# Side-chain swaps in a nanobody directed at an antibiotic biosynthesis monooxygenase

The target is an antibiotic biosynthesis monooxygenase from Proteiniphilum sp. X52, and the binder is a nanobody.

Target sequence: MAEIEVHSEQLEAYLAAAKEIQQKSLAEEPGVLCLFATQMKEDNNSFRILEIYASQEAYQHHIQTAHFQKYKQGTLHMVKSLKLQDLTPLDRETMKSIFKRMK

Starting nanobody: QVQLVESGGGLVQAGDSLRLSCAASGRTYSILVMAWFRQAPGKEREFVAAIDSLAGITYYADSVRGRFTISKDNAKNTVNLRMNSLKSEDTAIYYCAASSYVVFTDIVSAIDYNYWGQGTQVTVSS

Predicted starting complex, target first:
Amino acid sequence: MAEIEVHSEQLEAYLAAAKEIQQKSLAEEPGVLCLFATQMKEDNNSFRILEIYASQEAYQHHIQTAHFQKYKQGTLHMVKSLKLQDLTPLDRETMKSIFKRMK
Amino acid sequence: QVQLVESGGGLVQAGDSLRLSCAASGRTYSILVMAWFRQAPGKEREFVAAIDSLAGITYYADSVRGRFTISKDNAKNTVNLRMNSLKSEDTAIYYCAASSYVVFTDIVSAIDYNYWGQGTQVTVSS
Repeated sequence: MAEIEVHSEQLEAYLAAAKEIQQKSLAEEPGVLCLFATQMKEDNNSFRILEIYASQEAYQHHIQTAHFQKYKQGTLHMVKSLKLQDLTPLDRETMKSIFKRMK
Repeated sequence: QVQLVESGGGLVQAGDSLRLSCAASGRTYSILVMAWFRQAPGKEREFVAAIDSLAGITYYADSVRGRFTISKDNAKNTVNLRMNSLKSEDTAIYYCAASSYVVFTDIVSAIDYNYWGQGTQVTVSS
């Protein structure tokens, strides 16, 4: 899980950059299984992103892609703070079913 | 759950070069930044250099800029500090540090790093 805080004057620019990186990553990297981005209701400048990768190698590939590097370099001045949390999925089989119902 | 092990310290003469290495093990993929700090006897620990684990962006203290180079090997989870043109003022214990959290205006603060190595001594004789 990524926790991101942005400078308020950069919010619209960050949302555009985040949308682009999410679309490109899911379209081009089969090893990126989920990028579920949310914005906090109490603080518009704060985001929680659930990230799921097929493997550690898929994660390492993701951060080395040109589209990730462009995103990271281009948003460096927009991001106030970043936190990554290592999480264990509790029920992998139920996780596969969650998004099927959003159709 | 992250362990950091430094190596490469030693005794050298002023003007020499030295390379420090820090190997990270355990659950390392949430690490956002790895850094080097140093502490001379009777002084507070000070920031030396840091590298962003995601994009490889580097940060240097003014006292070492142009002389020291931080680099990262993602395949081995190893961070290196190449120290050129060493001075007696560089004599210190060098600590590797890592964090899963970054406030980008505060990357130089030791309090924001939650993993630390044991340190390696660097001694520069004149």

Numbering runs sequentially along each chain, without an antibody scheme. The site combines a helical region, from target Gln56 to Leu76, with the adjoining strand, Lys80 to Gln85, and its flanking loop residues. The nanobody's CDR2 loop faces the helical region, CDR3 pairs with the strand, and CDR1 spans both. All structures and outcomes, whether gains, losses or ties, are computational predictions rather than measurements. Each design is compared with the best so far, called the template, and all swaps are in the nanobody.

## Y29F/S100K/F104Y

The Y29F/S100K/F104Y design ranks lower than the starting nanobody. In the template, Tyr29 of CDR1 touches target Gln56 and Asp86, while Ser100 and Phe104 of CDR3 form backbone hydrogen bonds with target Leu84 and Lys80. The Phe104 ring also lies against target Leu76, Val79, Ser81 and Leu82. The variant has no reliable pose, so no swap can be singled out.

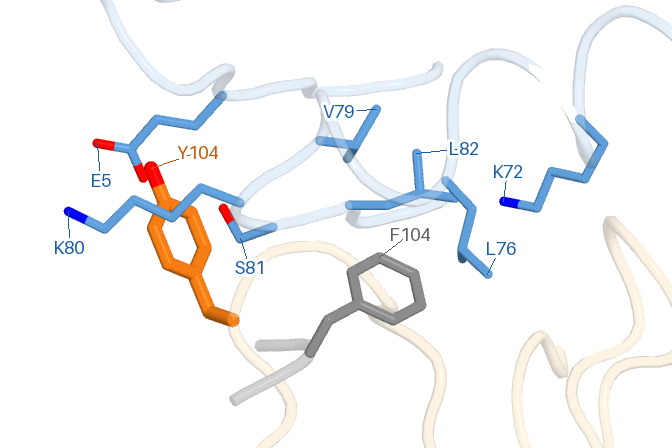
F104Y overlaid on the template pose near target Lys72, Leu76 and Val79, with the old side chain gray, the new one orange and target residues blue. Here and below, any dashes link polar atoms that lie close in one sampled model; some don't hold up in repeat predictions, and the text doesn't count them.

## D52Y/S53D/A55T

D52Y/S53D/A55T, all in CDR2, is predicted to be damaging. The swaps remove the salt bridge from Asp52 to target Lys72, put a charge at position 53, which grazes target Ile63, and enlarge Ala55 beside Lys72. No dependable pose emerges, perhaps because the lysine loses its partner.

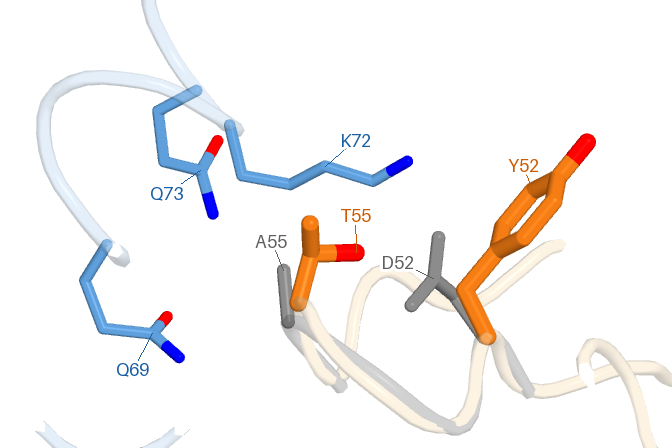
A55T and D52Y overlaid on the template pose near target Gln69, Lys72 and Gln73.

## Y29A/D52L/L54I

Y29A/D52L/L54I is inferior by the score. Alanine removes the ring at position 29, and leucine cannot form the salt bridge. Isoleucine reshapes Leu54, which sits against target Ile63, Phe68 and Lys72. Any of these could contribute, as the placement is uncertain.

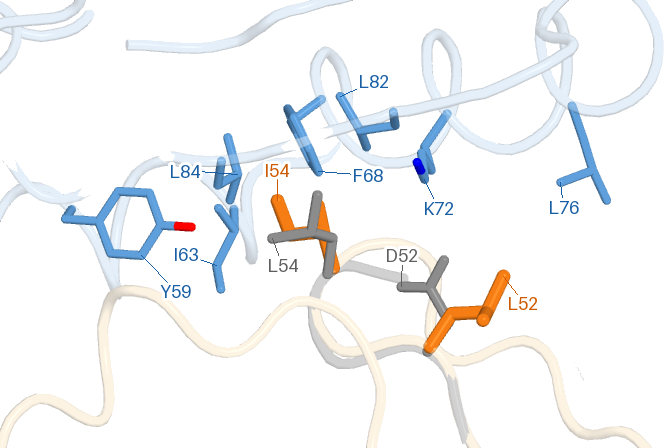
L54I and D52L overlaid on the template pose near target Ile63, Phe68 and Lys72.

## L54P/I57L/F104N

L54P/I57L/F104N also ranks lower, without a convincing pose. Proline constrains a backbone that hydrogen-bonds to target Gln69, and leucine alters the Ile57 side chain resting on target Gln73 and Leu76. Asparagine, small and polar, is probably a poor substitute for the Phe104 ring on a largely nonpolar patch.

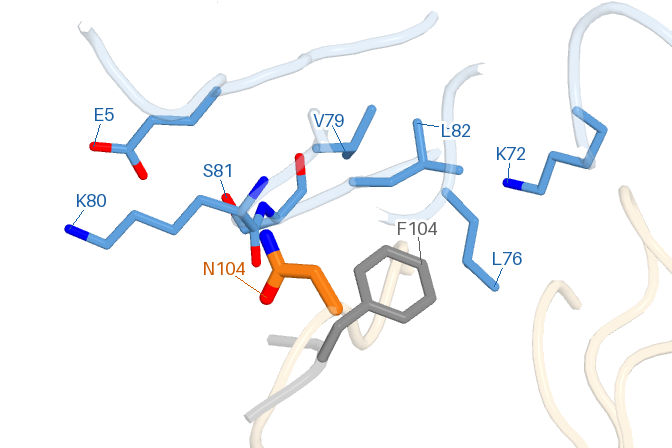
F104N overlaid on the template pose near target Leu76, Val79 and Leu82.

## Y29L/F104Y

Y29L/F104Y ranks far higher and becomes the template. Leu29 keeps the contacts with target Gln56 and Asp86 and adds Tyr59. Tyr104 gives up target Ser81 and Leu82 but retains Leu76, Val79 and the backbone bond to Lys80, and it gains a hydrogen bond to Lys72. Tyrosine plausibly suits this spot because its ring covers nonpolar residues while its hydroxyl can reach the lysine. The swaps share the credit, and the earlier setback with F104Y evidently depended on its companions.

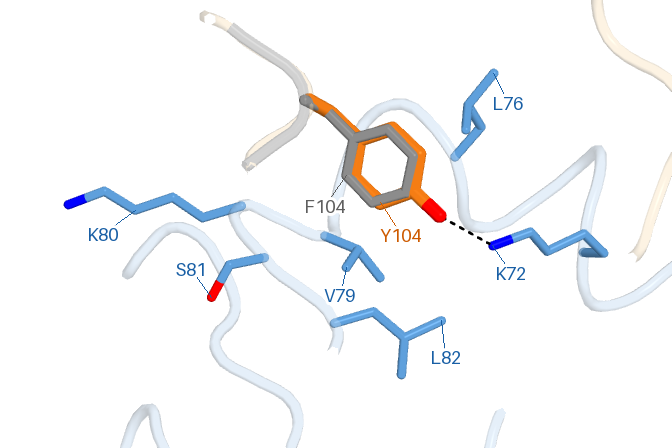
F104Y near target Lys72, Leu76, Val79 and Lys80.

## L54T/A55G/Y101E

L54T/A55G/Y101E is far inferior by the score. It shrinks the CDR2 side chains that touch target Lys72 and replaces CDR3 Tyr101, which lies on target Ser81 and Lys83, with an acid. Reduced packing in both loops may matter, but there is no trustworthy pose to confirm it.

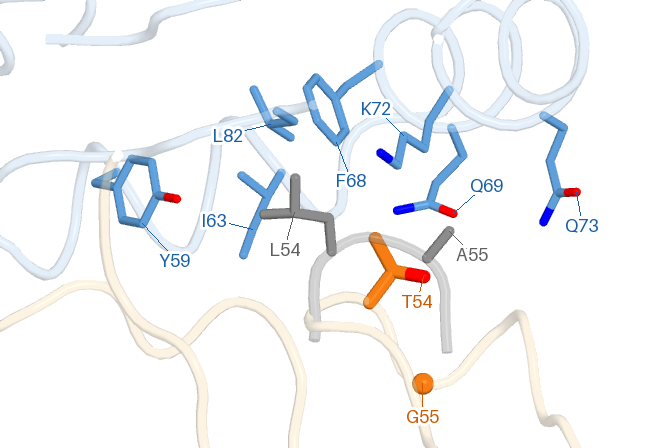
L54T and A55G overlaid on the template pose near target Ile63, Phe68 and Lys72.

## S30T/L54T

S30T/L54T is predicted to be tolerated, ranking about level with the template, which is retained. In CDR1, Thr30 keeps the serine's contacts with target Leu84 and Gln85 and adds Asp86. Thr54 loses target Lys72 but still touches Ile63 and Phe68 and keeps the backbone bond to Gln69. Position 54 thus appears able to accept a smaller side chain.

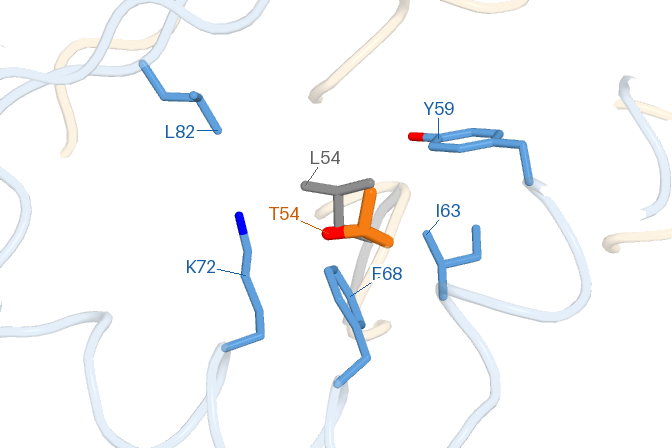
L54T near target Ile63, Phe68 and Lys72.

## L54T/Y101E/A110S

L54T/Y101E/A110S ranks far lower, and its placement is unresolved. Thr54 has just been accommodated, and Ala110 of CDR3 makes no steady target contact. Suspicion therefore falls on exchanging the Tyr101 ring for glutamate in this particular template, although that swap is not isolated.

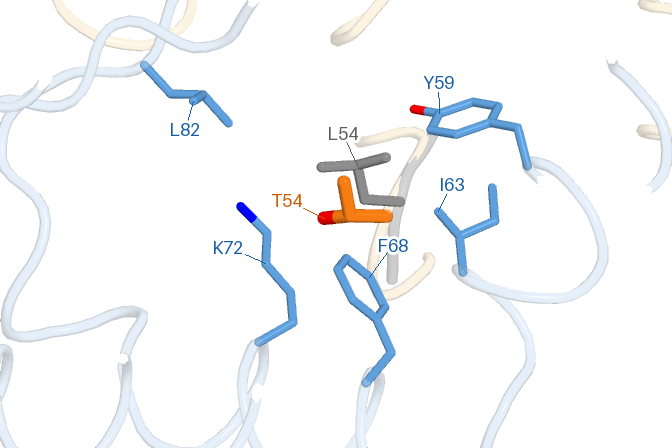
L54T overlaid on the template pose near target Tyr59, Ile63 and Phe68.

## L29N/L32M/Y101E

L29N/L32M/Y101E is predicted to be strongly damaging. Alongside Glu101, it puts a polar amide where Leu29 meets target Tyr59, and a flexible methionine where CDR1 Leu32 rests on target Leu82, Lys83 and Leu84. Without a credible pose, these effects cannot be separated.

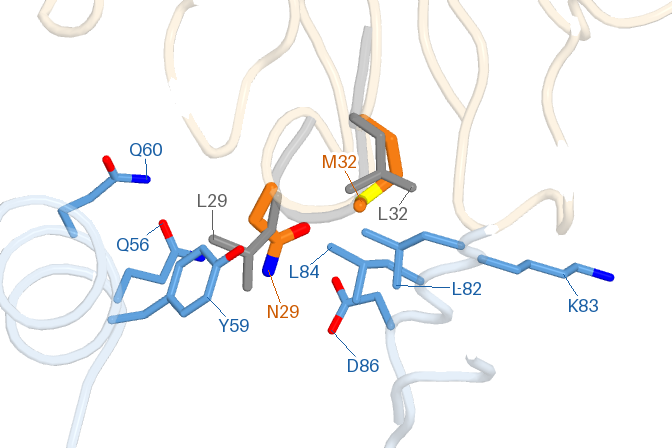
L32M and L29N overlaid on the template pose near target Tyr59, Leu82 and Leu84.

## A55G/S100K/D112R

A55G/S100K/D112R is superior by the score and is carried forward. Gly55 trades the alanine's contact with target Lys72 for a backbone hydrogen bond to Gln73, possibly because the loop can settle differently. Lys100 preserves the backbone bond to target Leu84, and position 112 of CDR3 makes no steady contact before or after. The nanobody becomes more positive, but the contacts do not show whether that helps.

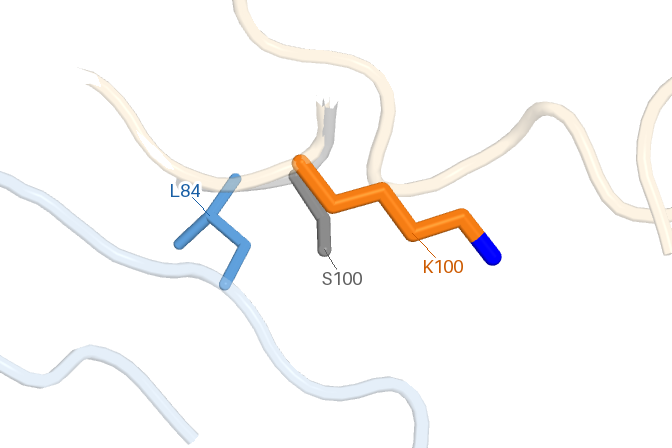
S100K beside target Leu84.

## S30T/I57T/Y101E

S30T/I57T/Y101E is predicted to be advantageous and becomes the template. Ser30, by now touching only target Leu84, gains Asp86 as threonine. Thr57 keeps target Leu76 but loses Gln73, and Glu101 keeps Lys83 but loses Ser81. An acid beside Lys83 is chemically reasonable, though no salt bridge is seen. Since earlier Glu101 designs all ranked far lower, its effect seems to depend on context, perhaps including the newly added Lys100 and Arg112.

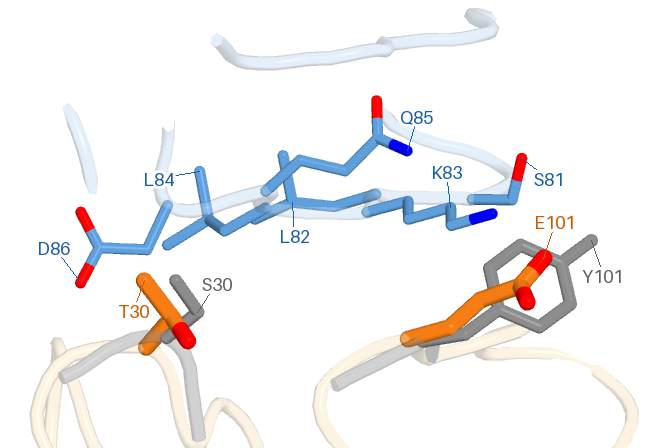
S30T and Y101E near target Lys83, Leu84 and Asp86.

## L29I/L32M/Y104W

L29I/L32M/Y104W ranks far below the template and yields no reliable pose. Leu29, which now meets target Gln56, Tyr59 and Gln60, is reshaped along with Leu32. Tryptophan is bulkier than Tyr104 and lacks the hydroxyl that can bond to target Lys72. Preserving hydrophobic character alone appears insufficient.

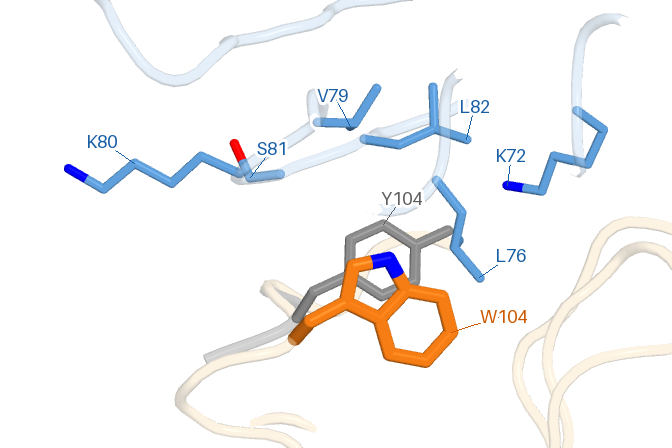
Y104W overlaid on the template pose near target Lys72, Leu76 and Val79.

## L29F/G55A/K100S

L29F/G55A/K100S is inferior by the score. Phe29 keeps target Gln56 and Tyr59 but exchanges Gln60 for Asp86. Ala55 regains target Lys72 while retaining the Gln73 backbone bond, so that bond does not require glycine. Ser100 still pairs with target Leu84. These modest differences do not clearly explain the decline.

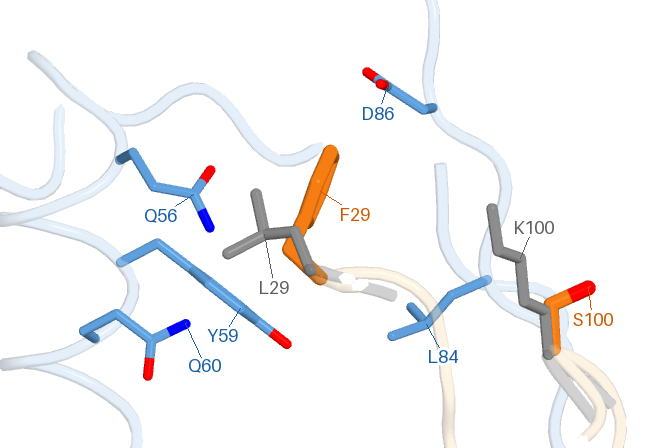
L29F and K100S near target Gln56, Tyr59, Leu84 and Asp86.

## L54T/V108Y

L54T/V108Y scores about the same as the template and is not adopted. Thr54 loses its packing against target Ile63 and Lys72, keeps Phe68 and the Gln69 backbone bond, and hydrogen-bonds to Lys72. Nanobody Thr57 gains a hydrogen bond to target Gln73, while position 108 of CDR3 still has no steady contact. Polar bonds may be offsetting the lost packing.

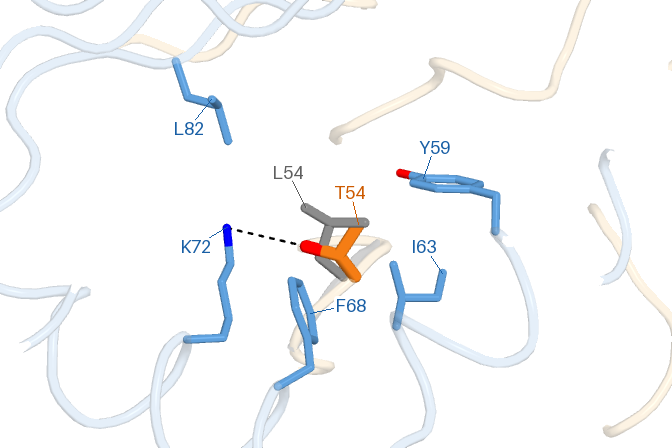
L54T near target Ile63, Phe68 and Lys72.

## L29N/L32Y

L29N/L32Y is predicted to be highly damaging. Asparagine offers less nonpolar surface to target Tyr59, and tyrosine may fit poorly where Leu32 meets target Leu82 and Leu84. The pose is uncertain, but both swaps lie in CDR1, underlining that loop's sensitivity.

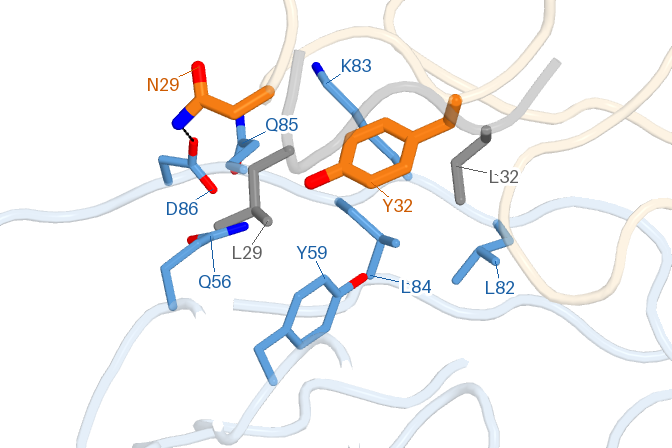
L32Y and L29N near target Tyr59, Leu82 and Leu84.

## L29N/L32Y/E101R

L29N/L32Y/E101R likewise ranks far lower, with no dependable placement. Arginine puts a positive charge where Glu101 touches target Lys83, which could be repulsive. However, the CDR1 pair already causes a large drop, so little can be concluded about Arg101.

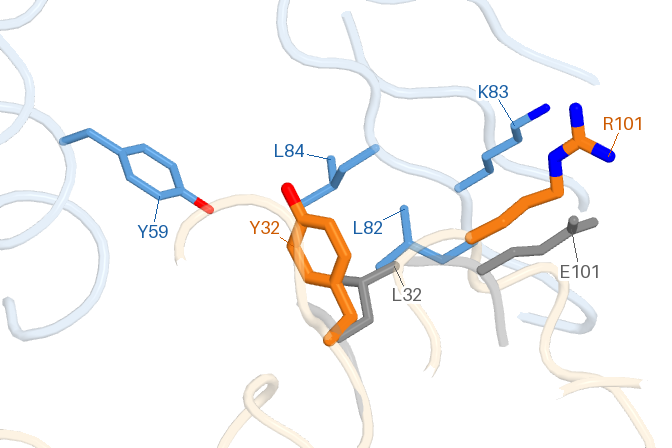
L32Y and E101R overlaid on the template pose near target Leu82, Lys83 and Leu84.

## L29D/L32F/G55R

By the score, L29D/L32F/G55R is far inferior. It places a charge where Leu29 meets target Tyr59, a rigid ring at position 32, and a long cation at position 55 near target Lys72 and Gln73. Each is a plausible liability, and the ill-defined pose cannot distinguish them.

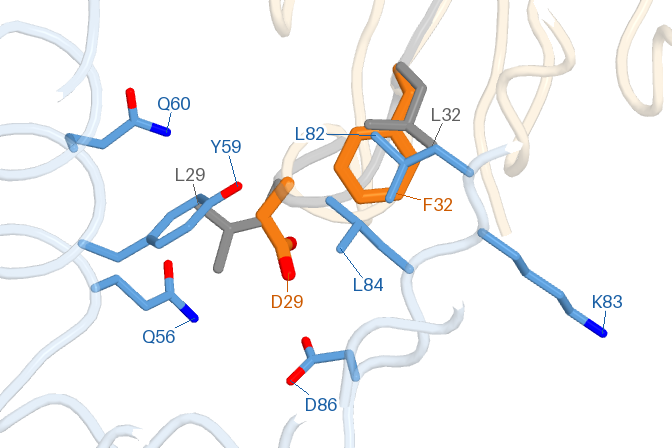
L29D and L32F overlaid on the template pose near target Tyr59, Leu82 and Leu84.

## K100N/V102M/V103G

K100N/V102M/V103G, within CDR3, ranks far lower. Its backbone bonds to target Leu84 and Leu82 survive, Asn100 adds a hydrogen bond to the Leu84 backbone, and nanobody Thr30 picks up target Gln85. Met102, however, loses the valine's packing on Leu82, while Gly103, like Val103, only grazes target Lys80 and Ser81. Valine favors extended strands, so replacing both valines may loosen this segment despite the added contacts.

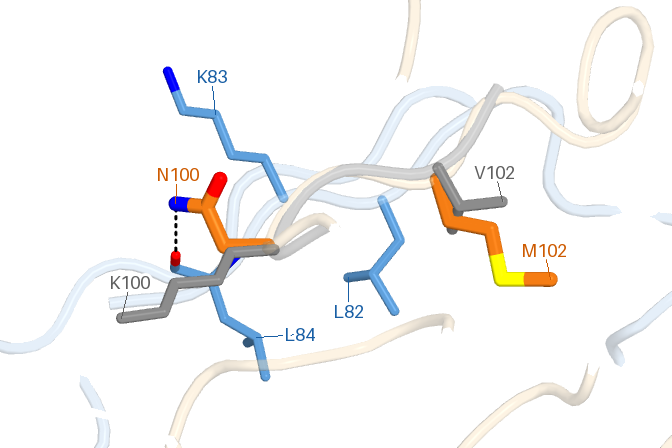
K100N and V102M near target Leu82, Lys83 and Leu84.

## L29H/L32W/Y104W

L29H/L32W/Y104W is predicted to be severely damaging and has no convincing pose. Aromatic rings replace both CDR1 leucines, and Tyr104 again loses its hydroxyl. Crowding along the target strand and loss of the bond to target Lys72 are possible causes.

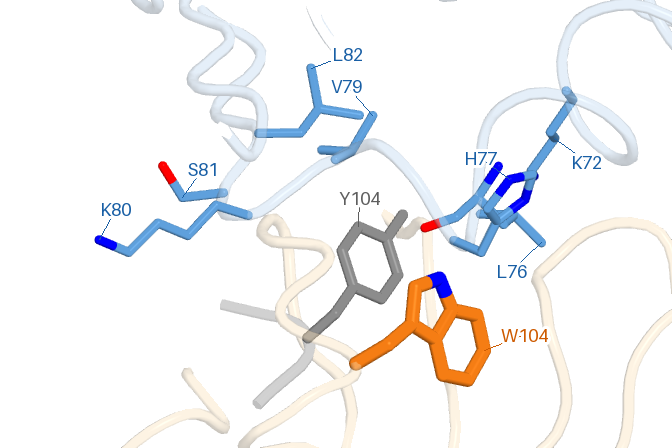
Y104W near target Lys72, Leu76 and Val79.

## The resulting nanobody and the demands of the site

The best design carries Y29L/S30T/A55G/I57T/S100K/Y101E/F104Y/D112R. It ranks far higher than the start, and its interface is predicted with confidence.

Final nanobody: QVQLVESGGGLVQAGDSLRLSCAASGRTLTILVMAWFRQAPGKEREFVAAIDSLGGTTYYADSVRGRFTISKDNAKNTVNLRMNSLKSEDTAIYYCAASKEVVYTDIVSAIRYNYWGQGTQVTVSS

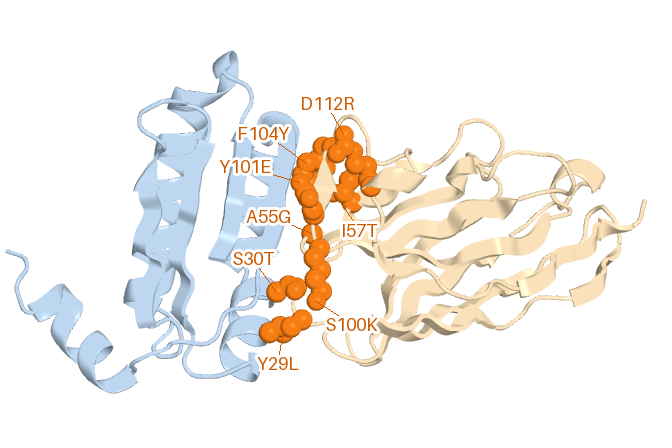
The whole final complex, with the target pale blue, the nanobody pale orange and side chains that differ from the start as orange spheres.

The predictions favor a CDR3 that pairs with the target strand, with the backbones of positions 100, 102 and 104 bonding to target Leu84, Leu82 and Lys80. The preferred combination has valines at 102 and 103 and a tyrosine at 104 that covers target Leu76 and Val79 while reaching Lys72. Glu101 suits its place beside target Lys83 only in some backgrounds, and the contributions of Lys100 and Arg112 remain unresolved.

In CDR1, the predictions favor leucine at 29 against target Tyr59 and leucine at 32 against target Leu82 and Leu84, with serine or threonine at 30. In CDR2, they favor Asp52 paired with target Lys72, leucine or threonine at 54 against target Phe68, a small residue at 55, and threonine or isoleucine at 57 against target Leu76.

The changes to avoid, each seen only in combination with others, are removing Asp52, replacing Leu32, putting asparagine, aspartate or histidine at 29, putting tryptophan or asparagine at 104, and giving up the paired CDR3 valines.